# Side-chain recognition between a minibinder and a GrpB family protein

The target is a GrpB family protein from Intestinimonas timonensis.

Target sequence: MSLGMRRTDVRLSEYDSEWEQIFQAERARLAVVLGERAAAIEHIGSTSVPGLKAKPILDIAVGLWTMEDAASLVRPLEELGYVYRPKSGTPERLFFAKGPEECRTHYLHCEVYGSASWRGQILFRDRLIQNPQLRQAYQALKEQLAAQYPDDRQRYTQGKESFVQQVLSAP

Starting minibinder: QRREFVVDLGRPYSAETRALAANLRNPELARRYVRYLERRARERGAELVLGRRLARQLRRVDPSFAGYRVAD

All structures and binding outcomes described here are computed predictions, with no experimental measurement behind them.

## Helix 2 and the surface around target W65

The first variant carries Y33W, which enlarges a tyrosine on binder helix 2 that rests against target W65. Of the two, the starting design and the Y33W variant, the better predicted binder is the starting design, by far. The tryptophan still meets W65, but binder N23 loses its hold on target Y113, and other contacts shift. The larger ring probably changes how the whole binder sits. The starting sequence remains the working design, to which each new substitution is applied.

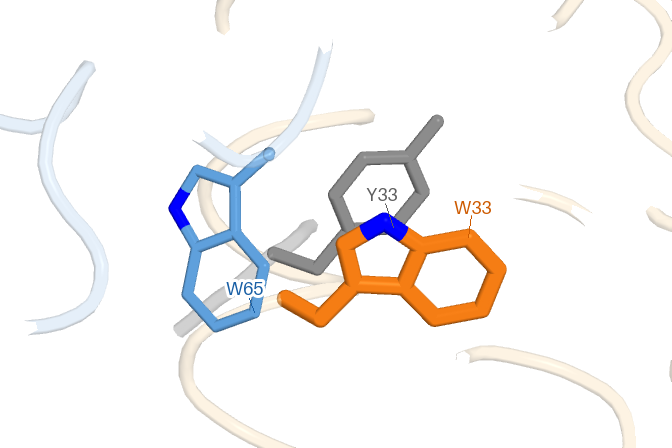
Binder Y33W beside target W65, with the old side chain in gray, the new one in orange and the target in blue. Each close-up shows one of several predicted models, with close polar atoms joined by dashes; only those that persist from model to model count as bonds in the text.

The next variant pairs L29Y with Y36D on helix 2. Binder L29 lies against target W65 and Y113, while binder Y36 spans target E36, R37, W65 and D69 and hydrogen-bonds to D69. Swapping in this pair is predicted to leave a much weaker binder. No reliable bound arrangement emerges. Aspartate may be poorly suited to a site flanked by two acids, although its effect cannot be separated from that of L29Y.

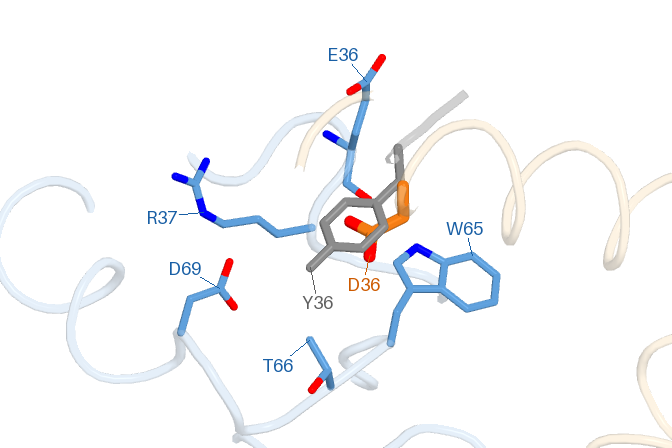
Binder Y36D among target E36, R37, W65, T66 and D69.

A19E, R32F and Y33E come together. Binder A19, on helix 1, grazes target V112 to S115; R32 hydrogen-bonds to the backbone of target A39 and, like Y33, leans on W65. The computed result is far weaker binding. The binder's placement is uncertain, but exchanging an aromatic partner of W65 for a carboxylate is one plausible cost.

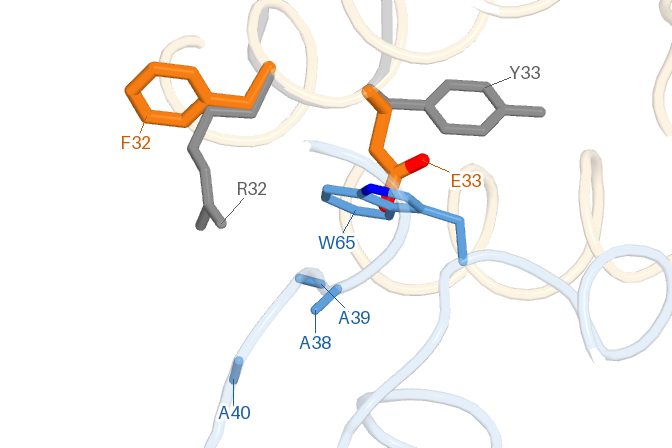
Binder R32F and Y33E, laid onto the earlier design's pose, near target A38, A39, A40 and W65.

Y36T with R40K shortens the binder tyrosine that reaches target D69 and replaces an arginine that forms a salt bridge with target E68. The modelled interaction loses a great deal of strength against the working design, and the binder cannot be placed with confidence. Lysine keeps the positive charge, so suspicion falls more naturally on the missing ring, though either change could contribute.

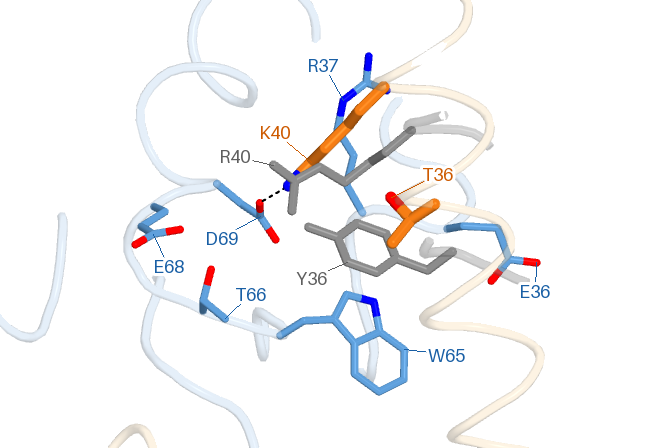
Binder Y36T and R40K with target E36, R37, W65, T66, E68 and D69.

## Helix 1 opposite target T66 and M67

E16K is combined with L29A. Binder E16 hydrogen-bonds to target T66 and the backbone of M67 and touches V112, while L29 bridges target W65 and Y113. With both in place, predicted binding falls sharply. The lysine finds no lasting partner, and the alanine only brushes W65. Lysine cannot accept hydrogen bonds as glutamate does, and alanine has little reach, so both helices probably lose support.

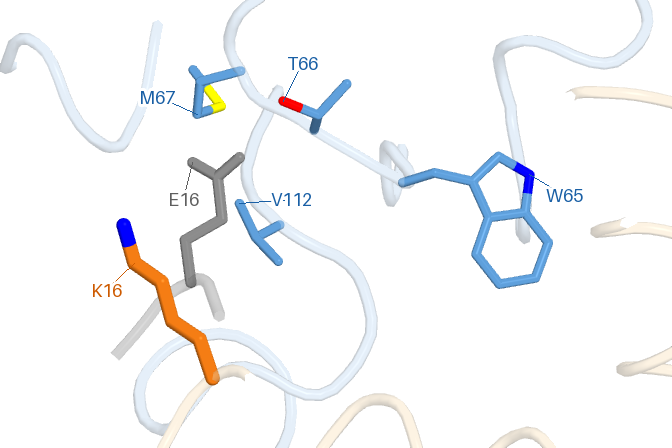
Binder E16K near target W65, T66, M67 and V112.

E16Y, L29I and R32M alter the same two binder positions, along with the arginine that bonds to the backbone of target A39. Between the working design and this variant, the working design is expected to bind far better. The model offers no dependable geometry. Removing charged hydrogen-bonding groups from both helices may be responsible, but no single substitution can be blamed.

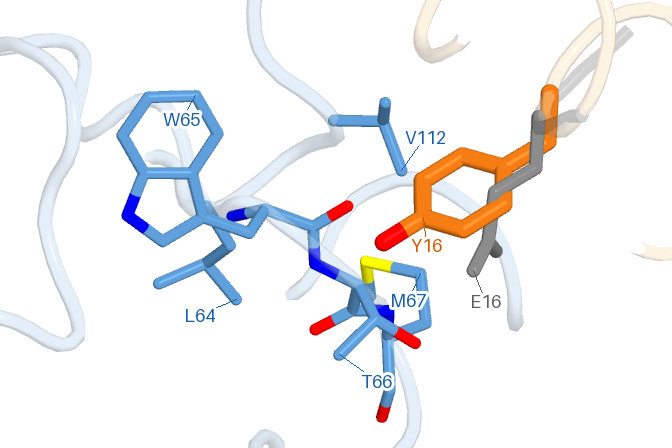
Binder E16Y, laid onto the earlier design's pose, with target L64, W65, T66, M67 and V112.

E16S, made alone, trims the binder glutamate that meets target T66, M67 and V112. Swapping in serine is predicted to leave an about equally good binder. Serine merely skims V112, but binder L20 now meets target W65, and binder R35 forms a salt bridge with target E36. These gains may offset the lost hydrogen bonds. The working design keeps E16.

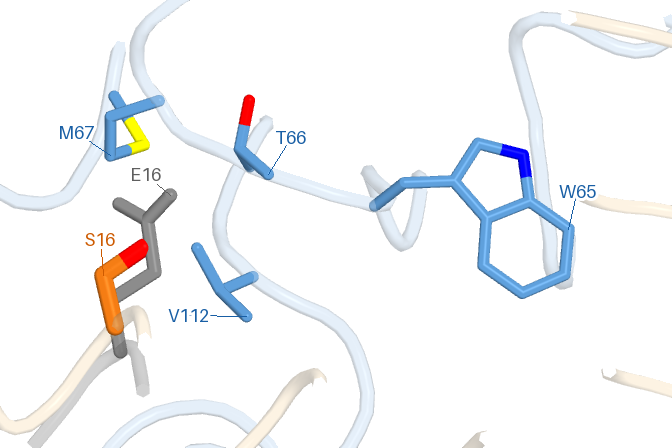
Binder E16S near target W65, T66, M67 and V112.

## Along helix 2, between target D69 and Y113

Y36L puts an aliphatic side chain in place of the binder ring that covers target E36, R37, W65 and D69. The calculation gives weaker binding. Leucine retains the first three partners but loses D69 and its hydrogen bond. Elsewhere, binder E16 loses its bond to target T66 and L29 leaves target Y113, while R32 gains a salt bridge to target E36. Hydrophobic bulk appears to do only part of the tyrosine's job.

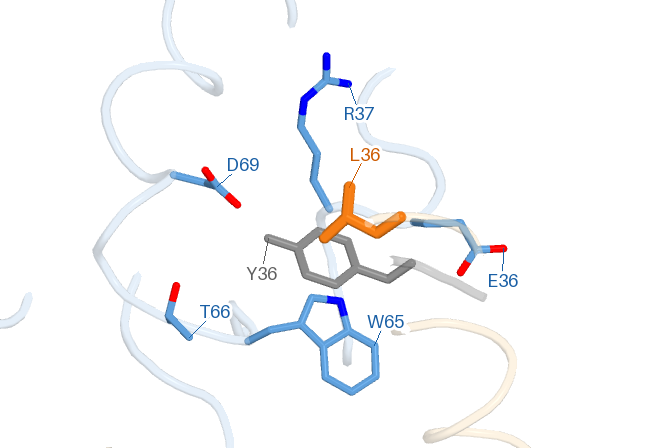
Binder Y36L among target E36, R37, W65, T66 and D69.

Y36R changes that same tyrosine, accompanied by L20V at a helix 1 position in faint contact with target W65. The predicted interaction is much weaker than that of the working design, with no well-defined complex. Arginine might seem a good match for target E36 and D69, but the site also holds R37 and W65 and may prefer a neutral ring. The valine's share is unknown.

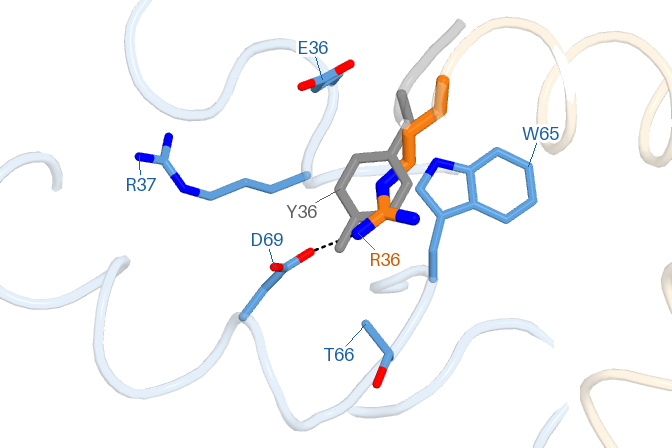
Binder Y36R among target E36, R37, W65, T66 and D69.

N26E and L29N change a binder loop residue with no regular target partner and the leucine lying across target W65 and Y113. With these in place, predicted binding rises. Binder E26 makes no stable contact, N29 retains only W65, and E16 loses its hydrogen bond to target T66, so the contacts do not explain the gain. An effect on the loop and the start of helix 2 is possible. Both substitutions enter the working design.

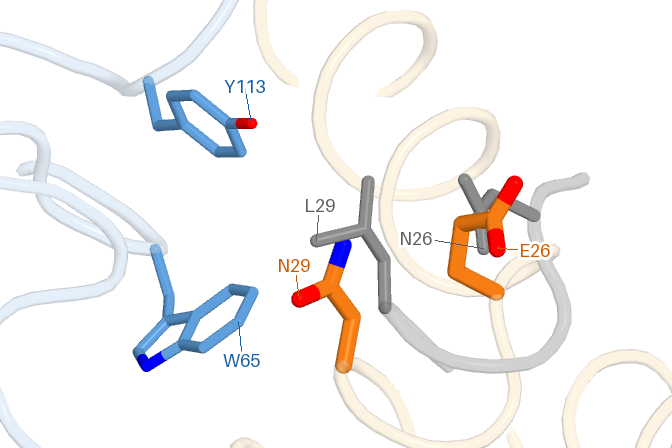
Binder L29N and N26E with target W65 and Y113.

Y33F, Y36F and R40E remove the hydroxyls from the two binder tyrosines on target W65, one of them bonded to D69, and reverse the charge facing target E68. Of the working design and this variant, the working design is by far the better predicted binder. Both phenyl rings keep their packing, but the hydrogen bond and salt bridge disappear, and binder E40 sits close to target D69. Lost polar contacts and repulsion probably act together.

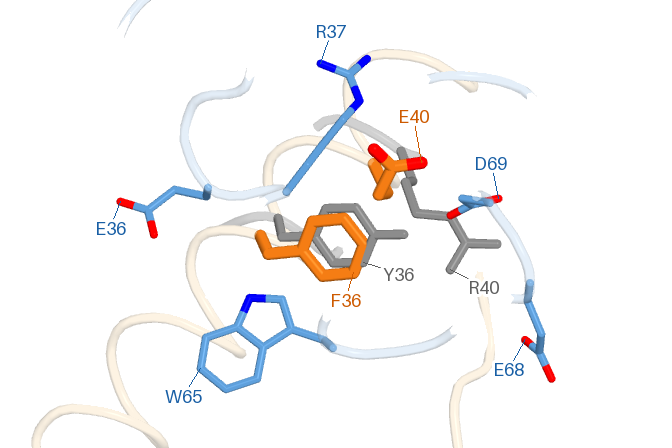
Binder Y36F and R40E with target E36, R37, W65, E68 and D69.

## Helix 1 and the target segment V112 to S115

G10A, A19I and Q57V fall in a binder loop, helix 1 and helix 3, respectively. Only A19 reaches the target, lightly, along V112 to S115. Swapping in all three is predicted to give a stronger binder. I19 settles against target V112, G114 and S115, whereas A10 and V57 have no persistent contacts. Better filling by the branched hydrophobic side chain is a likely reason, although it is not tested alone. All three are carried forward.

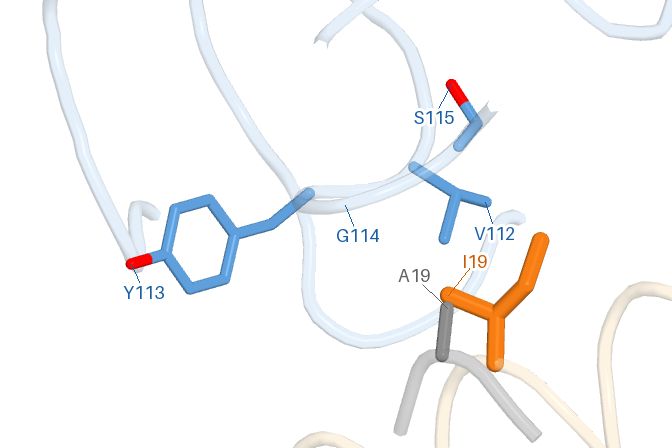
Binder A19I against target V112, Y113, G114 and S115.

One helical turn along, N23M replaces a binder amide that touches target Y113 and hydrogen-bonds to its backbone. Computed binding is far weaker. Methionine still touches Y113 but loses the bond, and binder E16 gives up contacts with target T66 and M67. Gains at target E68 and D69 do not compensate. The short polar link probably helps hold helix 1 in register.

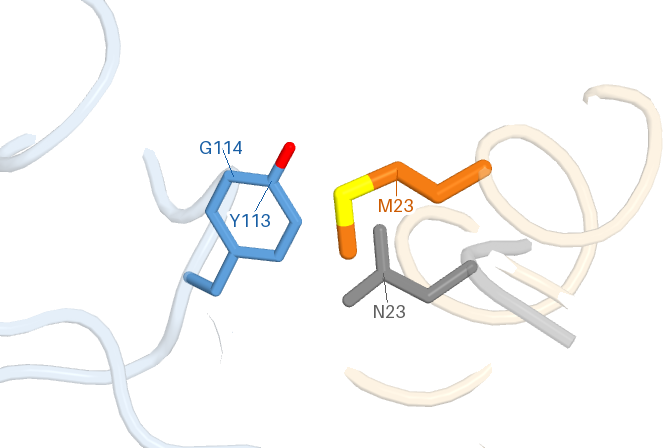
Binder N23M beside target Y113 and G114.

## Both helices, from target E36 to T66

E16V, R35Y and R39N replace three charged binder residues. E16 meets target T66, M67 and V112; R35 grazes target E36; and R39 forms a salt bridge with E36 while lying near the positive target R37. The modelled interaction loses much of the working design's strength. No trustworthy placement results, so the loss of polar partners on both helices is only a tentative explanation.

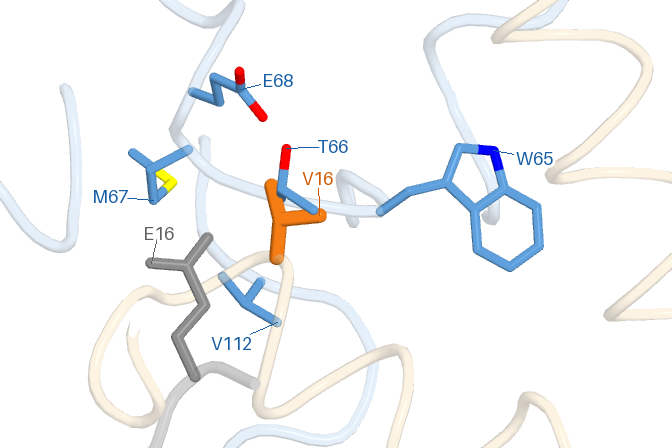
Binder E16V, laid onto the earlier design's pose, with target W65, T66, M67, E68 and V112.

R32K keeps the charge of a binder arginine that now hydrogen-bonds to the backbone of target A38 and A39 and rests on A39 and W65. With lysine in place, predicted binding rises. K32 keeps only W65, but binder N29 moves from W65 to hydrogen-bond with target Y113, and E16 regains its bond to target T66. Releasing the arginine's tether may let the binder settle more favorably elsewhere. K32 joins the working design.

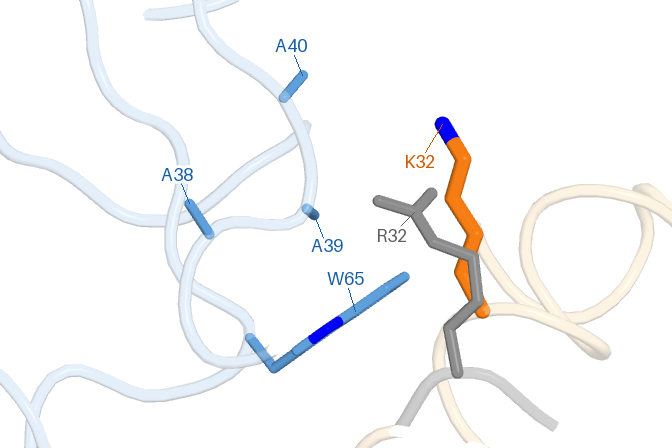
Binder R32K near target A38, A39, A40 and W65.

E16S is now made in this background, where the binder glutamate bonds to target T66 and the M67 backbone and touches V112. Of the two, the working design and the E16S variant, the better predicted binder is the working design. Serine holds no lasting contact, and this time no new contacts appear elsewhere. That may be why a substitution tolerated earlier now carries a cost.

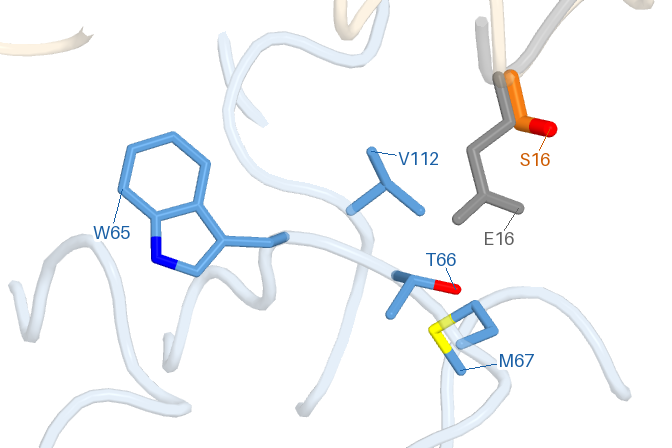
Binder E16S with target W65, T66, M67 and V112.

L20M, Y33F and Y36M change three binder residues around target W65: L20 brushes it, Y33 lies against it, and Y36 also covers target E36, R37 and D69. Swapping in this set is expected to leave a far weaker binder. F33 keeps W65 and M20 only skims W65 and T66, while M36 loses R37 and D69. Binder N29 also slips from target Y113 back to W65. The lost hydrogen bonds to D69 and Y113 are plausible causes, and the set is not kept.

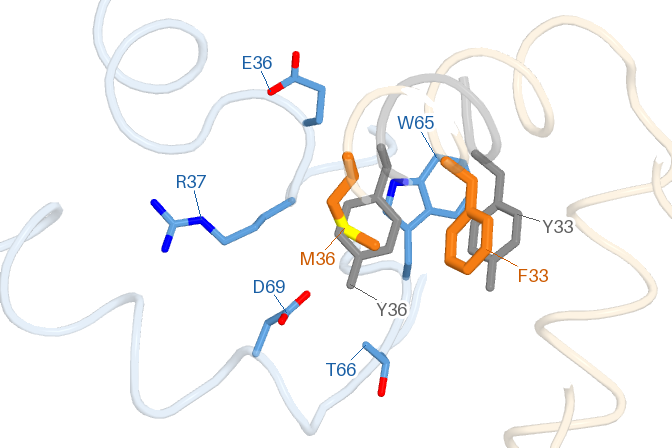
Binder Y36M and Y33F with target E36, R37, W65, T66 and D69.

## The interface as a whole

The best design carries G10A, A19I, N26E, L29N, R32K and Q57V. It is predicted to bind far better than the starting design, through a confidently modelled interface.

Final sequence: QRREFVVDLARPYSAETRILAANLREPENARKYVRYLERRARERGAELVLGRRLARVLRRVDPSFAGYRVAD

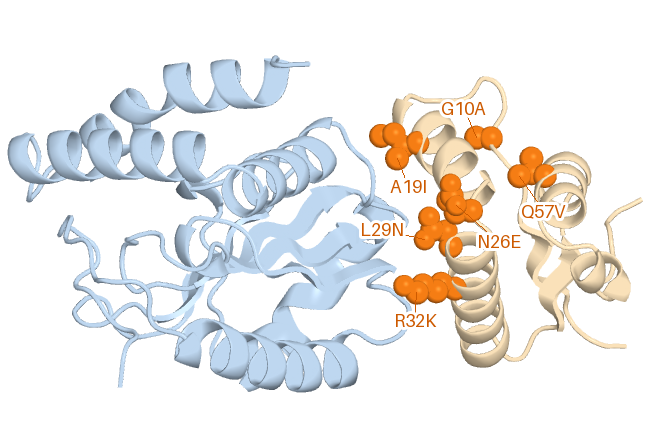
The whole final complex, with the target in pale blue, the binder in pale orange and side chains that differ from the start as orange spheres.

The predictions favor a binder that gathers K32, Y33 and Y36 of helix 2 around target W65. Position 36 is best served by tyrosine, whose ring covers the surface while its hydroxyl can reach target D69; every variant replacing it fares worse. Position 33 prefers tyrosine to the larger tryptophan, and position 32 prefers lysine to arginine in the background tested. Asparagine at 29, introduced together with E26, supplies a hydrogen bond to target Y113.

On helix 1, the predictions favor glutamate at 16 for target T66 and M67, asparagine at 23 for the Y113 backbone, and probably a branched hydrophobic residue at 19 for target V112, G114 and S115. They argue against exchanging the hydrogen-bonding side chains at 23 and 36 for purely hydrophobic ones and, on evidence from combined substitutions only, against acids at 36 or 40, close to the target's own carboxylates.